A binder for this site on the bacterial crossover junction endodeoxyribonuclease RuvC faced a mixed chemical problem: exposed aliphatic side chains lay among acidic and polar groups, across helices and their adjoining loops. Covering such a surface means displacing water from the hydrocarbon without leaving polar groups unpartnered. Variants of a 66-residue helical minibinder were compared here, each against the parent sequence, meaning the best design up to that point. All structures and effects on binding were computed, and should be read as plausible estimates rather than measurements.

Target sequence: MRILGIDPGSLITGYGIVDGGGGKLVHVCDGSIATDSKKPIHERLGMIFDFLQVVLIDYIPDAVAIEDIFLAKNVKSAIMLGHARGVAILCAAKAGIPVFEYTPAKVKQSVVGYGNATKEQVQKMIKTLLKMPVVPKKDASDALAVAICHMHHYRHQTLVSRFTRYK

Starting binder sequence: MSMIERIEAQGRRDLPLPSQMALRRKLAEIERGELSSRTIRRFARIFANQGFPSVGALIEELRRAQ

Here is the predicted structure of the unmutated complex.
């Protein structure tokens, strides 16, 4: 099971890929897509799409996990985040890859064990869980976190399905 | 012309340069036997779904020939 996590942003979009199997989490890659803030929004969104298209070709993930925008600070921020998020979802959909969405609280609970964890606590846990040599940058850490969250959800759903199929 | 070379040539006609480079890297993994038939099928579908049906069809042909 290979999962691409995405932390959308019109200026900086984080991405991270993890492999799962045999109860292990394996770091595959992570990084960020930085757009030029002086470019119009349609050019910045195009850059995000083109970059993610290459990521999908290079890594061929089984699923895309993306963080929900329920915690946007205001309407303008929600709209700007929604633009980048929509592009990421569209890119995955056009590649035929299923998309799964998680709230920030669900992601934190899945990674650290409680929903109000600090960003620093999440980053440290990501380093530990993935056996990384350094703590990844915030946007990449958030992307890896949502990918791990989906891996945990996938494993739970697989277990529940096997357990209930005799009902 | 080998099946890999045909796919790369089609990629040069159809794809932007970054995607051509990614295609070439992934084809090298297929040539080394590092990808399952299921993964190669998904790889072909990425191209077909993104509007590159000729590249997708050639990759599927490569998959079936294995």
């Amino acid at each position: 099971m290979r999962i691409l996590g995405i932390d959308p942003g019109s200026l900086i979009t984080g991405y991270g890929i993890v492999d799962g199997g045999g109860g292990k989490l394996v770091h595959v890659c992570d990084g960020s897509i930085a757009t030029d803030s002086k470019k119009p929004i349609h050019e910045r969104l195009g850059m995000i799409f083109d970059f993610l298209q290459v990521v999908l070709i290079d890594y061929i993930p089984d699923a895309v996990a993306i963080e929900d925008i329920f915690l946007a600070k205001n309407v303008k921020s929600a709209i700007m985040l929604g633009h980048a998020r929509g592009v990421a979802i569209l890119c995955a959909a056009k590649a035929g890859i299923p998309v799964f969405e998680y709230t920030p609280a669900k992601v934190k609970q899945s990674v650290v064990g409680y929903g109000n964890a600090t960003k620093e606590q999440v980053q440290k846990m990501i380093k530990t869980l993935l056996k990384m040599p350094v703590v990844p940058k915030k946007d990449a850490s958030d992307a890896l976190a949502v990918a791990i969250c989906h891996m945990h959800h996938y494993r739970h759903q697989t277990l529940v399905s096997r357990f209930t199929r005799y009902k | 012309m080998s099946m890999i070379e045909r796919i790369e040539a089609q990629g040069r006609r159809d794809l932007p340069l970054p995607s051509q480079m990614a295609l070439r890297r992934k084809l090298a993994e297929i040539e080394r036997g590092e990808l399952s038939s299921r993964t190669i099928r998904r790889f072909a579908r990425i191209f077909a779904n993104q509007g590159f049906p000729s590249v997708g069809a050639l990759i599927e042909e490569l998959r079936r020939a294995q």

## Design 1: K26I

K was mutated to I at position 26, in binder helix 2. The lysine had lain against target D58 and I60 and hydrogen-bonded to the D58 backbone. The mutation yielded a much looser predicted binder, with no reliable placement on the target. Loss of the hydrogen bond, which an isoleucine side chain cannot donate, may have contributed.

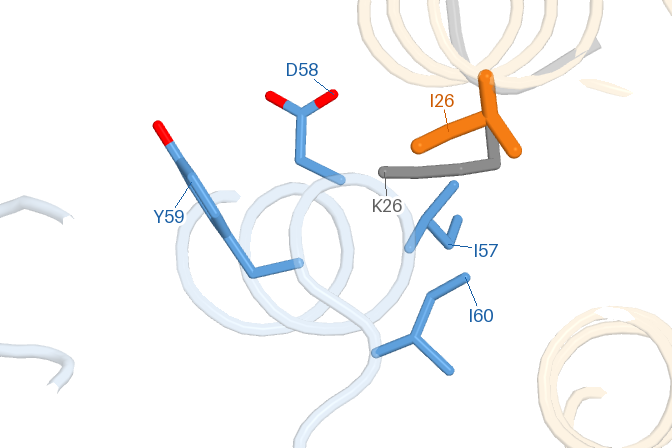
K26I beside target I57, D58, Y59 and I60, with the old side chain gray, the new one orange and target residues blue. Here and below, any dashes link polar atoms that lie close in one sampled model; only those that persist from model to model count as bonds in the text.

## Design 2: F47S

F to S at position 47, in binder helix 3, replaced a ring that rested on target I57. Predicted affinity turned out far lower, and the complex could not be modelled with confidence. Serine was probably too small and polar to cover the isoleucine.

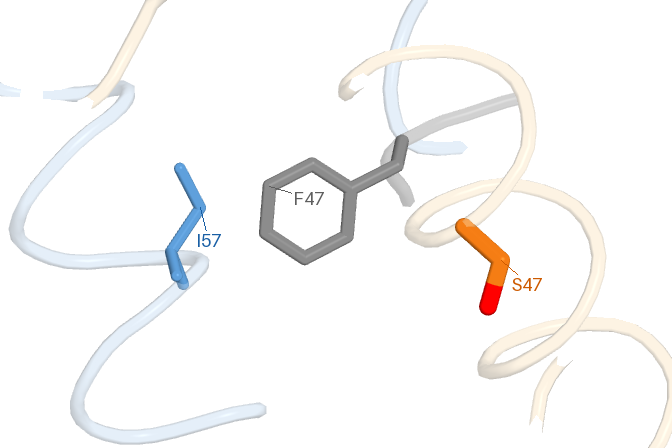
F47S beside target I57.

## Design 3: R42Y

R was mutated to Y at position 42, in helix 3. The arginine had contacted target I60, formed a salt bridge with D62, and hydrogen-bonded to the backbone of I60 and P61. For predicted binding, the mutation was detrimental. No dependable complex emerged, perhaps because tyrosine lacked the charge and multiple donors that suited this loop.

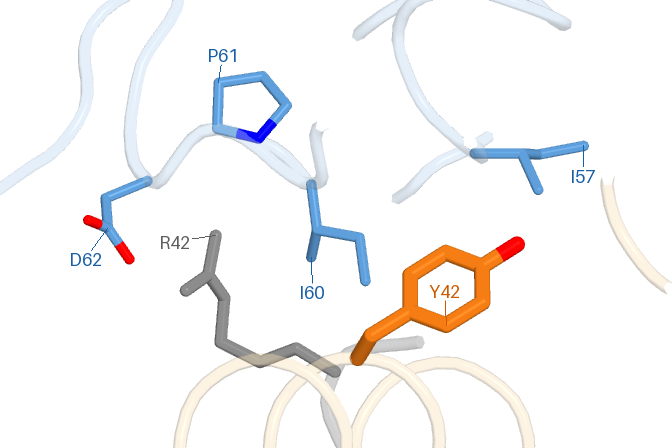
R42Y beside target I57, I60, P61 and D62.

## Design 4: Q50V

Q was mutated to V at position 50, in helix 3. The glutamine had touched target Q53, K94 and A95, hydrogen-bonding to Q53 and, backbone to backbone, to K94. In this variant, modelled recognition was poorer and the binding geometry uncertain. Short, branched valine presumably could not span the same surface.

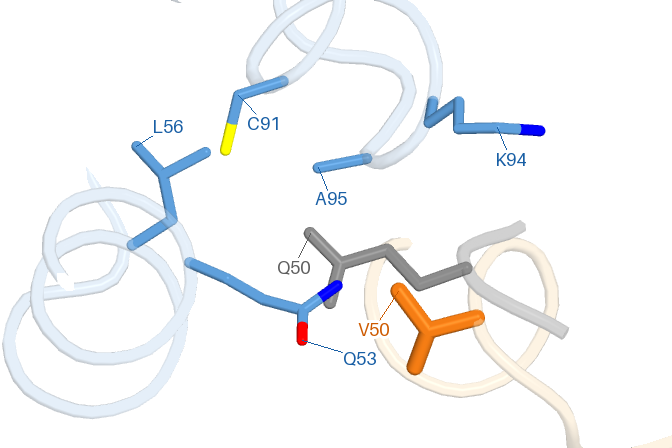
Q50V beside target Q53, L56, K94 and A95.

## Design 5: N49W

N to W at position 49 altered a helix 3 residue lying against target A95. It made for a worse predicted binder, without a trustworthy pose. The indole may have been too bulky for the end of this target helix.

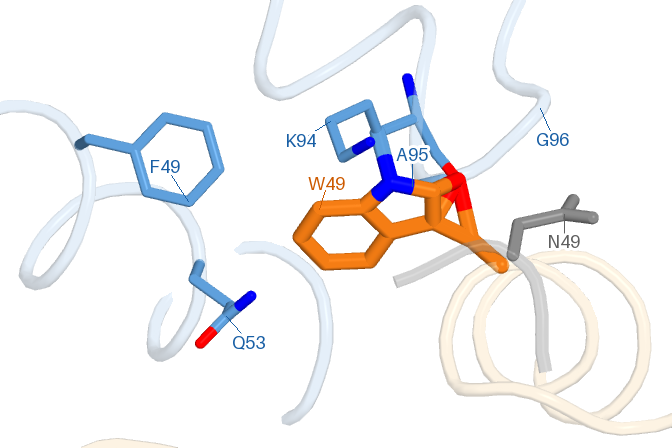
Binder N49W beside target Q53, K94, A95 and G96.

## Design 6: A22R

A to R at position 22, in helix 2, replaced a methyl group seated on target I57. The variant was predicted to be the weaker binder. Its placement was unresolved, but arginine plausibly needed more room than the facing helices allowed.

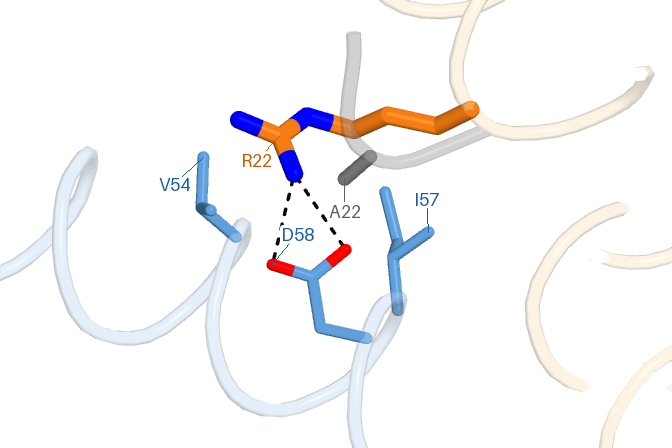
A22R beside target V54, I57 and D58.

## Design 7: R42I

R to I at position 42 exchanged the arginine that engaged target I60, P61 and D62. This yielded a far looser predicted binder with no well-defined complex. The likely cause was that a hydrocarbon side chain could neither pair with the carboxylate nor bond to the loop backbone.

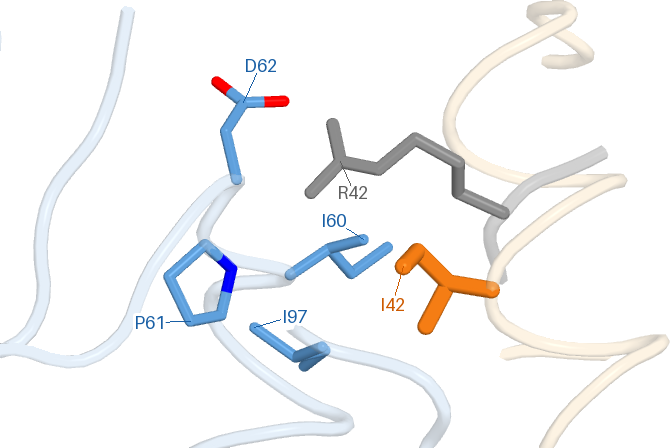
R42I beside target I60, P61, D62 and I97.

## Design 8: S19K

S was mutated to K at position 19, in helix 2, where serine had hydrogen-bonded to target Q53. Computed affinity turned out much higher, and this design became the parent sequence. Lysine kept the bond and also lay across target Q53 and I57, suggesting that its methylene groups supplied useful burial. Binder Q50 switched its Q53 hydrogen bond to that residue's backbone and reached target I57, while binder I46 reached target I97. Binder R42 lost its bond to target I60, and binder F43 its contact with target I57.

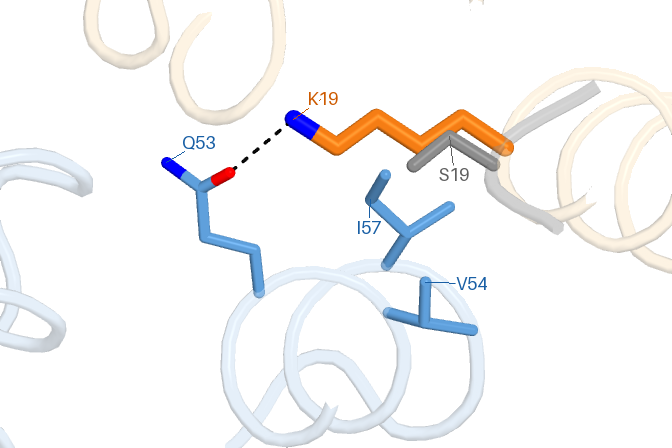
S19K beside target Q53, V54 and I57.

## Design 9: N49Y

N was mutated to Y at position 49, where asparagine now both touched target A95 and hydrogen-bonded to its backbone. The mutation was strongly detrimental to predicted binding, and no convincing pose was obtained. A rigid ring probably fitted poorly where the small amide had approached the backbone.

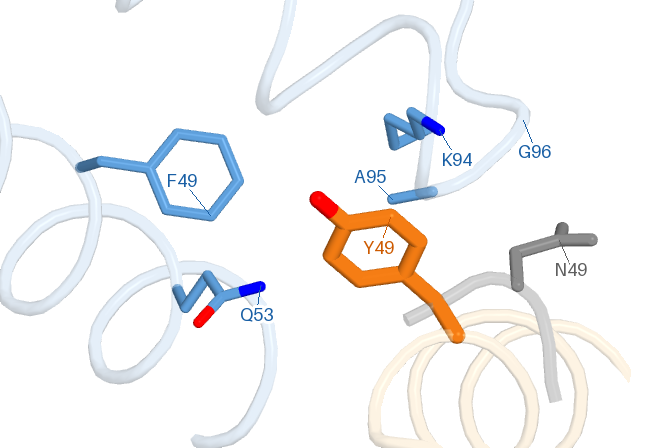
Binder N49Y beside target Q53, K94, A95 and G96.

## Design 10: A22I

A to I at position 22 enlarged the residue resting on target I57. Predicted recognition was much poorer. Isoleucine touched target V54, I57 and D58, and binder F43 and I46 gained contact with I57, but the backbone bond between binder Q50 and target K94 disappeared. Despite the added contacts, the bulk may have shifted how the binder sat.

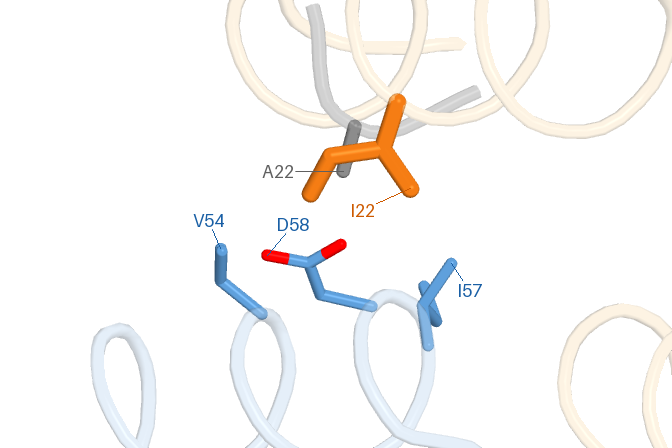
A22I beside target V54, I57 and D58.

## Design 11: Q50M

Q was mutated to M at position 50. Glutamine had contacted target Q53 and I57 and bonded to the backbones of Q53 and K94. The mutation made for a better predicted binder and was carried forward. Methionine preserved the K94 backbone bond and nestled among target Q53, L56, I57 and A95. A flexible, nonpolar chain apparently suited this largely aliphatic patch.

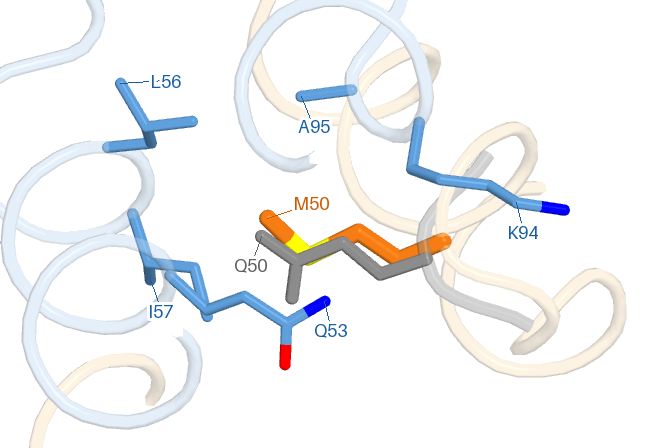
Q50M beside target Q53, L56, I57, K94 and A95.

## Design 12: M50R

M to R at position 50 replaced the methionine lying among target Q53, L56, I57 and A95. The variant was predicted to be much the weaker binder and could not be placed reliably. Arginine had the length, but burying its charge there was probably costly.

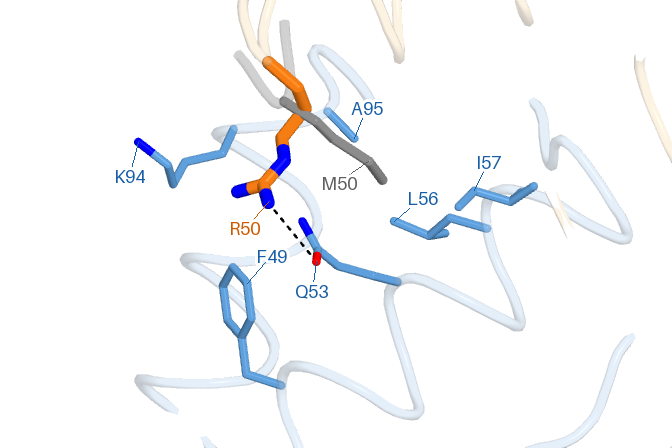
M50R beside target Q53, L56, I57, K94 and A95.

## Design 13: F43L

F was mutated to L at position 43, in helix 3. In the parent sequence, the ring touched target I57 and I60. The mutation yielded a tighter predicted binder and was retained. Leucine touched only I60, while binder K26 gained contact with target I57 and binder R38 formed a salt bridge with target D62. The smaller side chain may have let its neighbours settle closer.

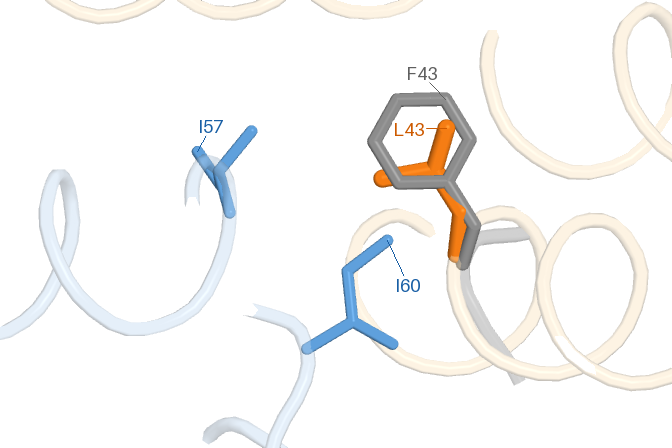
F43L beside target I57 and I60.

## Design 14: R42E

R to E at position 42 reversed the charge of the residue paired with target D62 and bonded to the I60 and P61 backbone. Predicted affinity turned out far lower, with no credible bound arrangement. Glutamate could not donate those hydrogen bonds and presumably repelled D62.

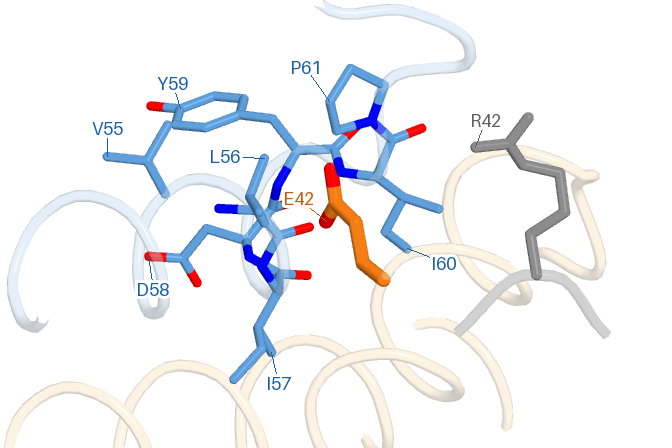
R42E, laid onto the earlier design's pose, beside target I57, D58, I60 and P61.

## Design 15: N49M

N to M at position 49 replaced the amide bonded to the backbone of target A95. For predicted binding, the mutation was roughly neutral, and the parent sequence was kept. Methionine lay against target A95 and G96, which perhaps offset the lost hydrogen bond.

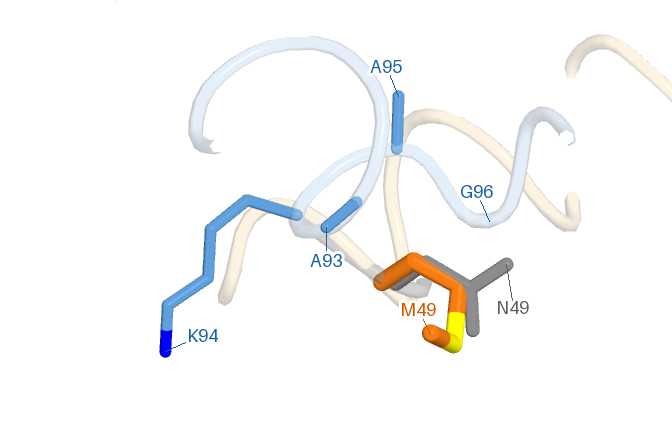
N49M beside target A93, K94, A95 and G96.

## Design 16: I46F

I was mutated to F at position 46, in helix 3, where isoleucine had contacted target I60 and I97. Modelled recognition was poorer. The ring additionally reached target L56 and A95, but binder M50 lost its contact with A95 and its backbone bond to target K94. The two binder residues may have competed for space.

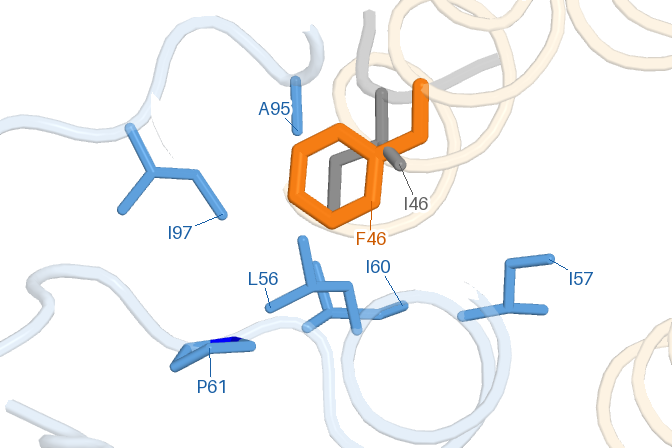
I46F beside target L56, I60, A95 and I97.

## Design 17: N49Y

N to Y at position 49, now alongside binder L43 and M50, again replaced the asparagine bonded to target A95. It made for a much worse predicted binder. Tyrosine only grazed target K94, suggesting that the ring gave up the A95 interactions for little in return.

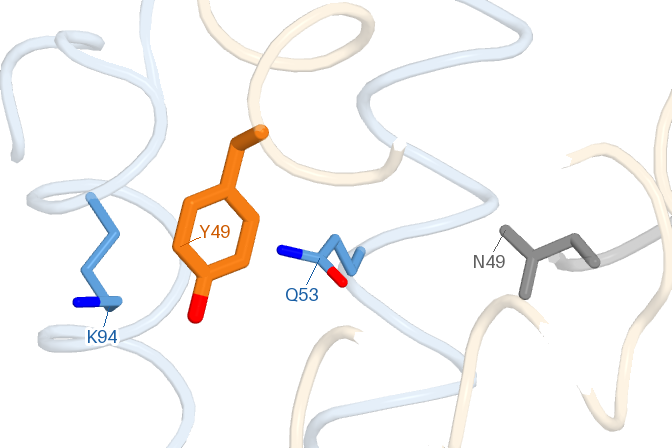
N49Y, with the old binder laid onto the new pose, beside target Q53 and K94.

## Design 18: A22T

A was mutated to T at position 22, where alanine sat on target I57. The variant was predicted to be the weaker binder. Threonine touched target I57 and D58, while binder R42 no longer packed against target I60. Even modest branching here seemed to disturb the fit.

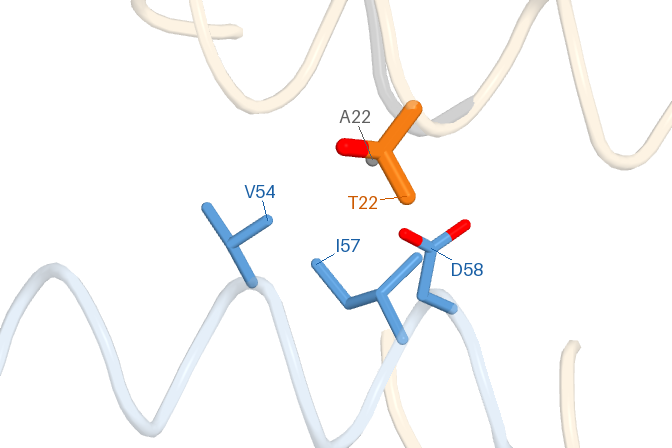
A22T beside target V54, I57 and D58.

## The resulting binder

The best design combined S to K at position 19, F to L at position 43 and Q to M at position 50. It was predicted to bind far better than the starting sequence, through a confidently modelled interface.

Final binder sequence: MSMIERIEAQGRRDLPLPKQMALRRKLAEIERGELSSRTIRRLARIFANMGFPSVGALIEELRRAQ

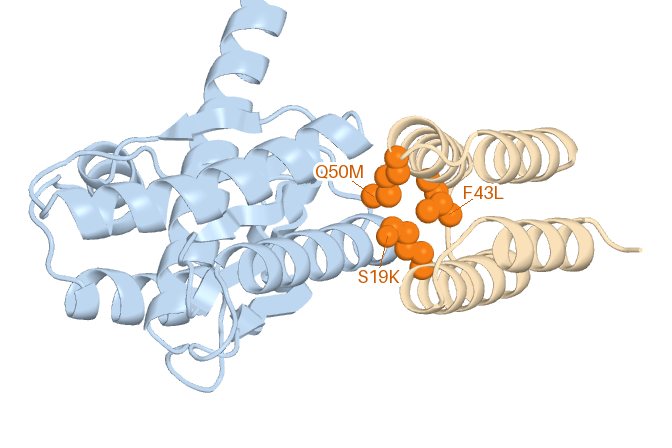
The final complex, with the target pale blue, the binder pale orange and side chains that differ from the start as orange spheres.

The predictions favored a closely fitted nonpolar centre, with binder A22 and F47 on target I57, binder L43 and I46 on target I60, and a flexible, uncharged methionine at position 50 reaching target L56 and A95. Around it they favored long, basic side chains: binder K19 at target Q53, K26 at target D58 and R42 at the target loop from I60 to D62. Binder R25 and R38 added salt bridges to target D58 and D62, respectively, although neither was varied. Position 49 accepted asparagine or methionine.

The predictions disfavored enlarging binder A22, placing aromatic rings at 46 or 49, removing the positive charge at 26 or 42, and using serine at 47 or valine or arginine at 50. Extra contacts did not by themselves improve predicted binding, particularly when a larger side chain came with the loss of the backbone bond to target K94.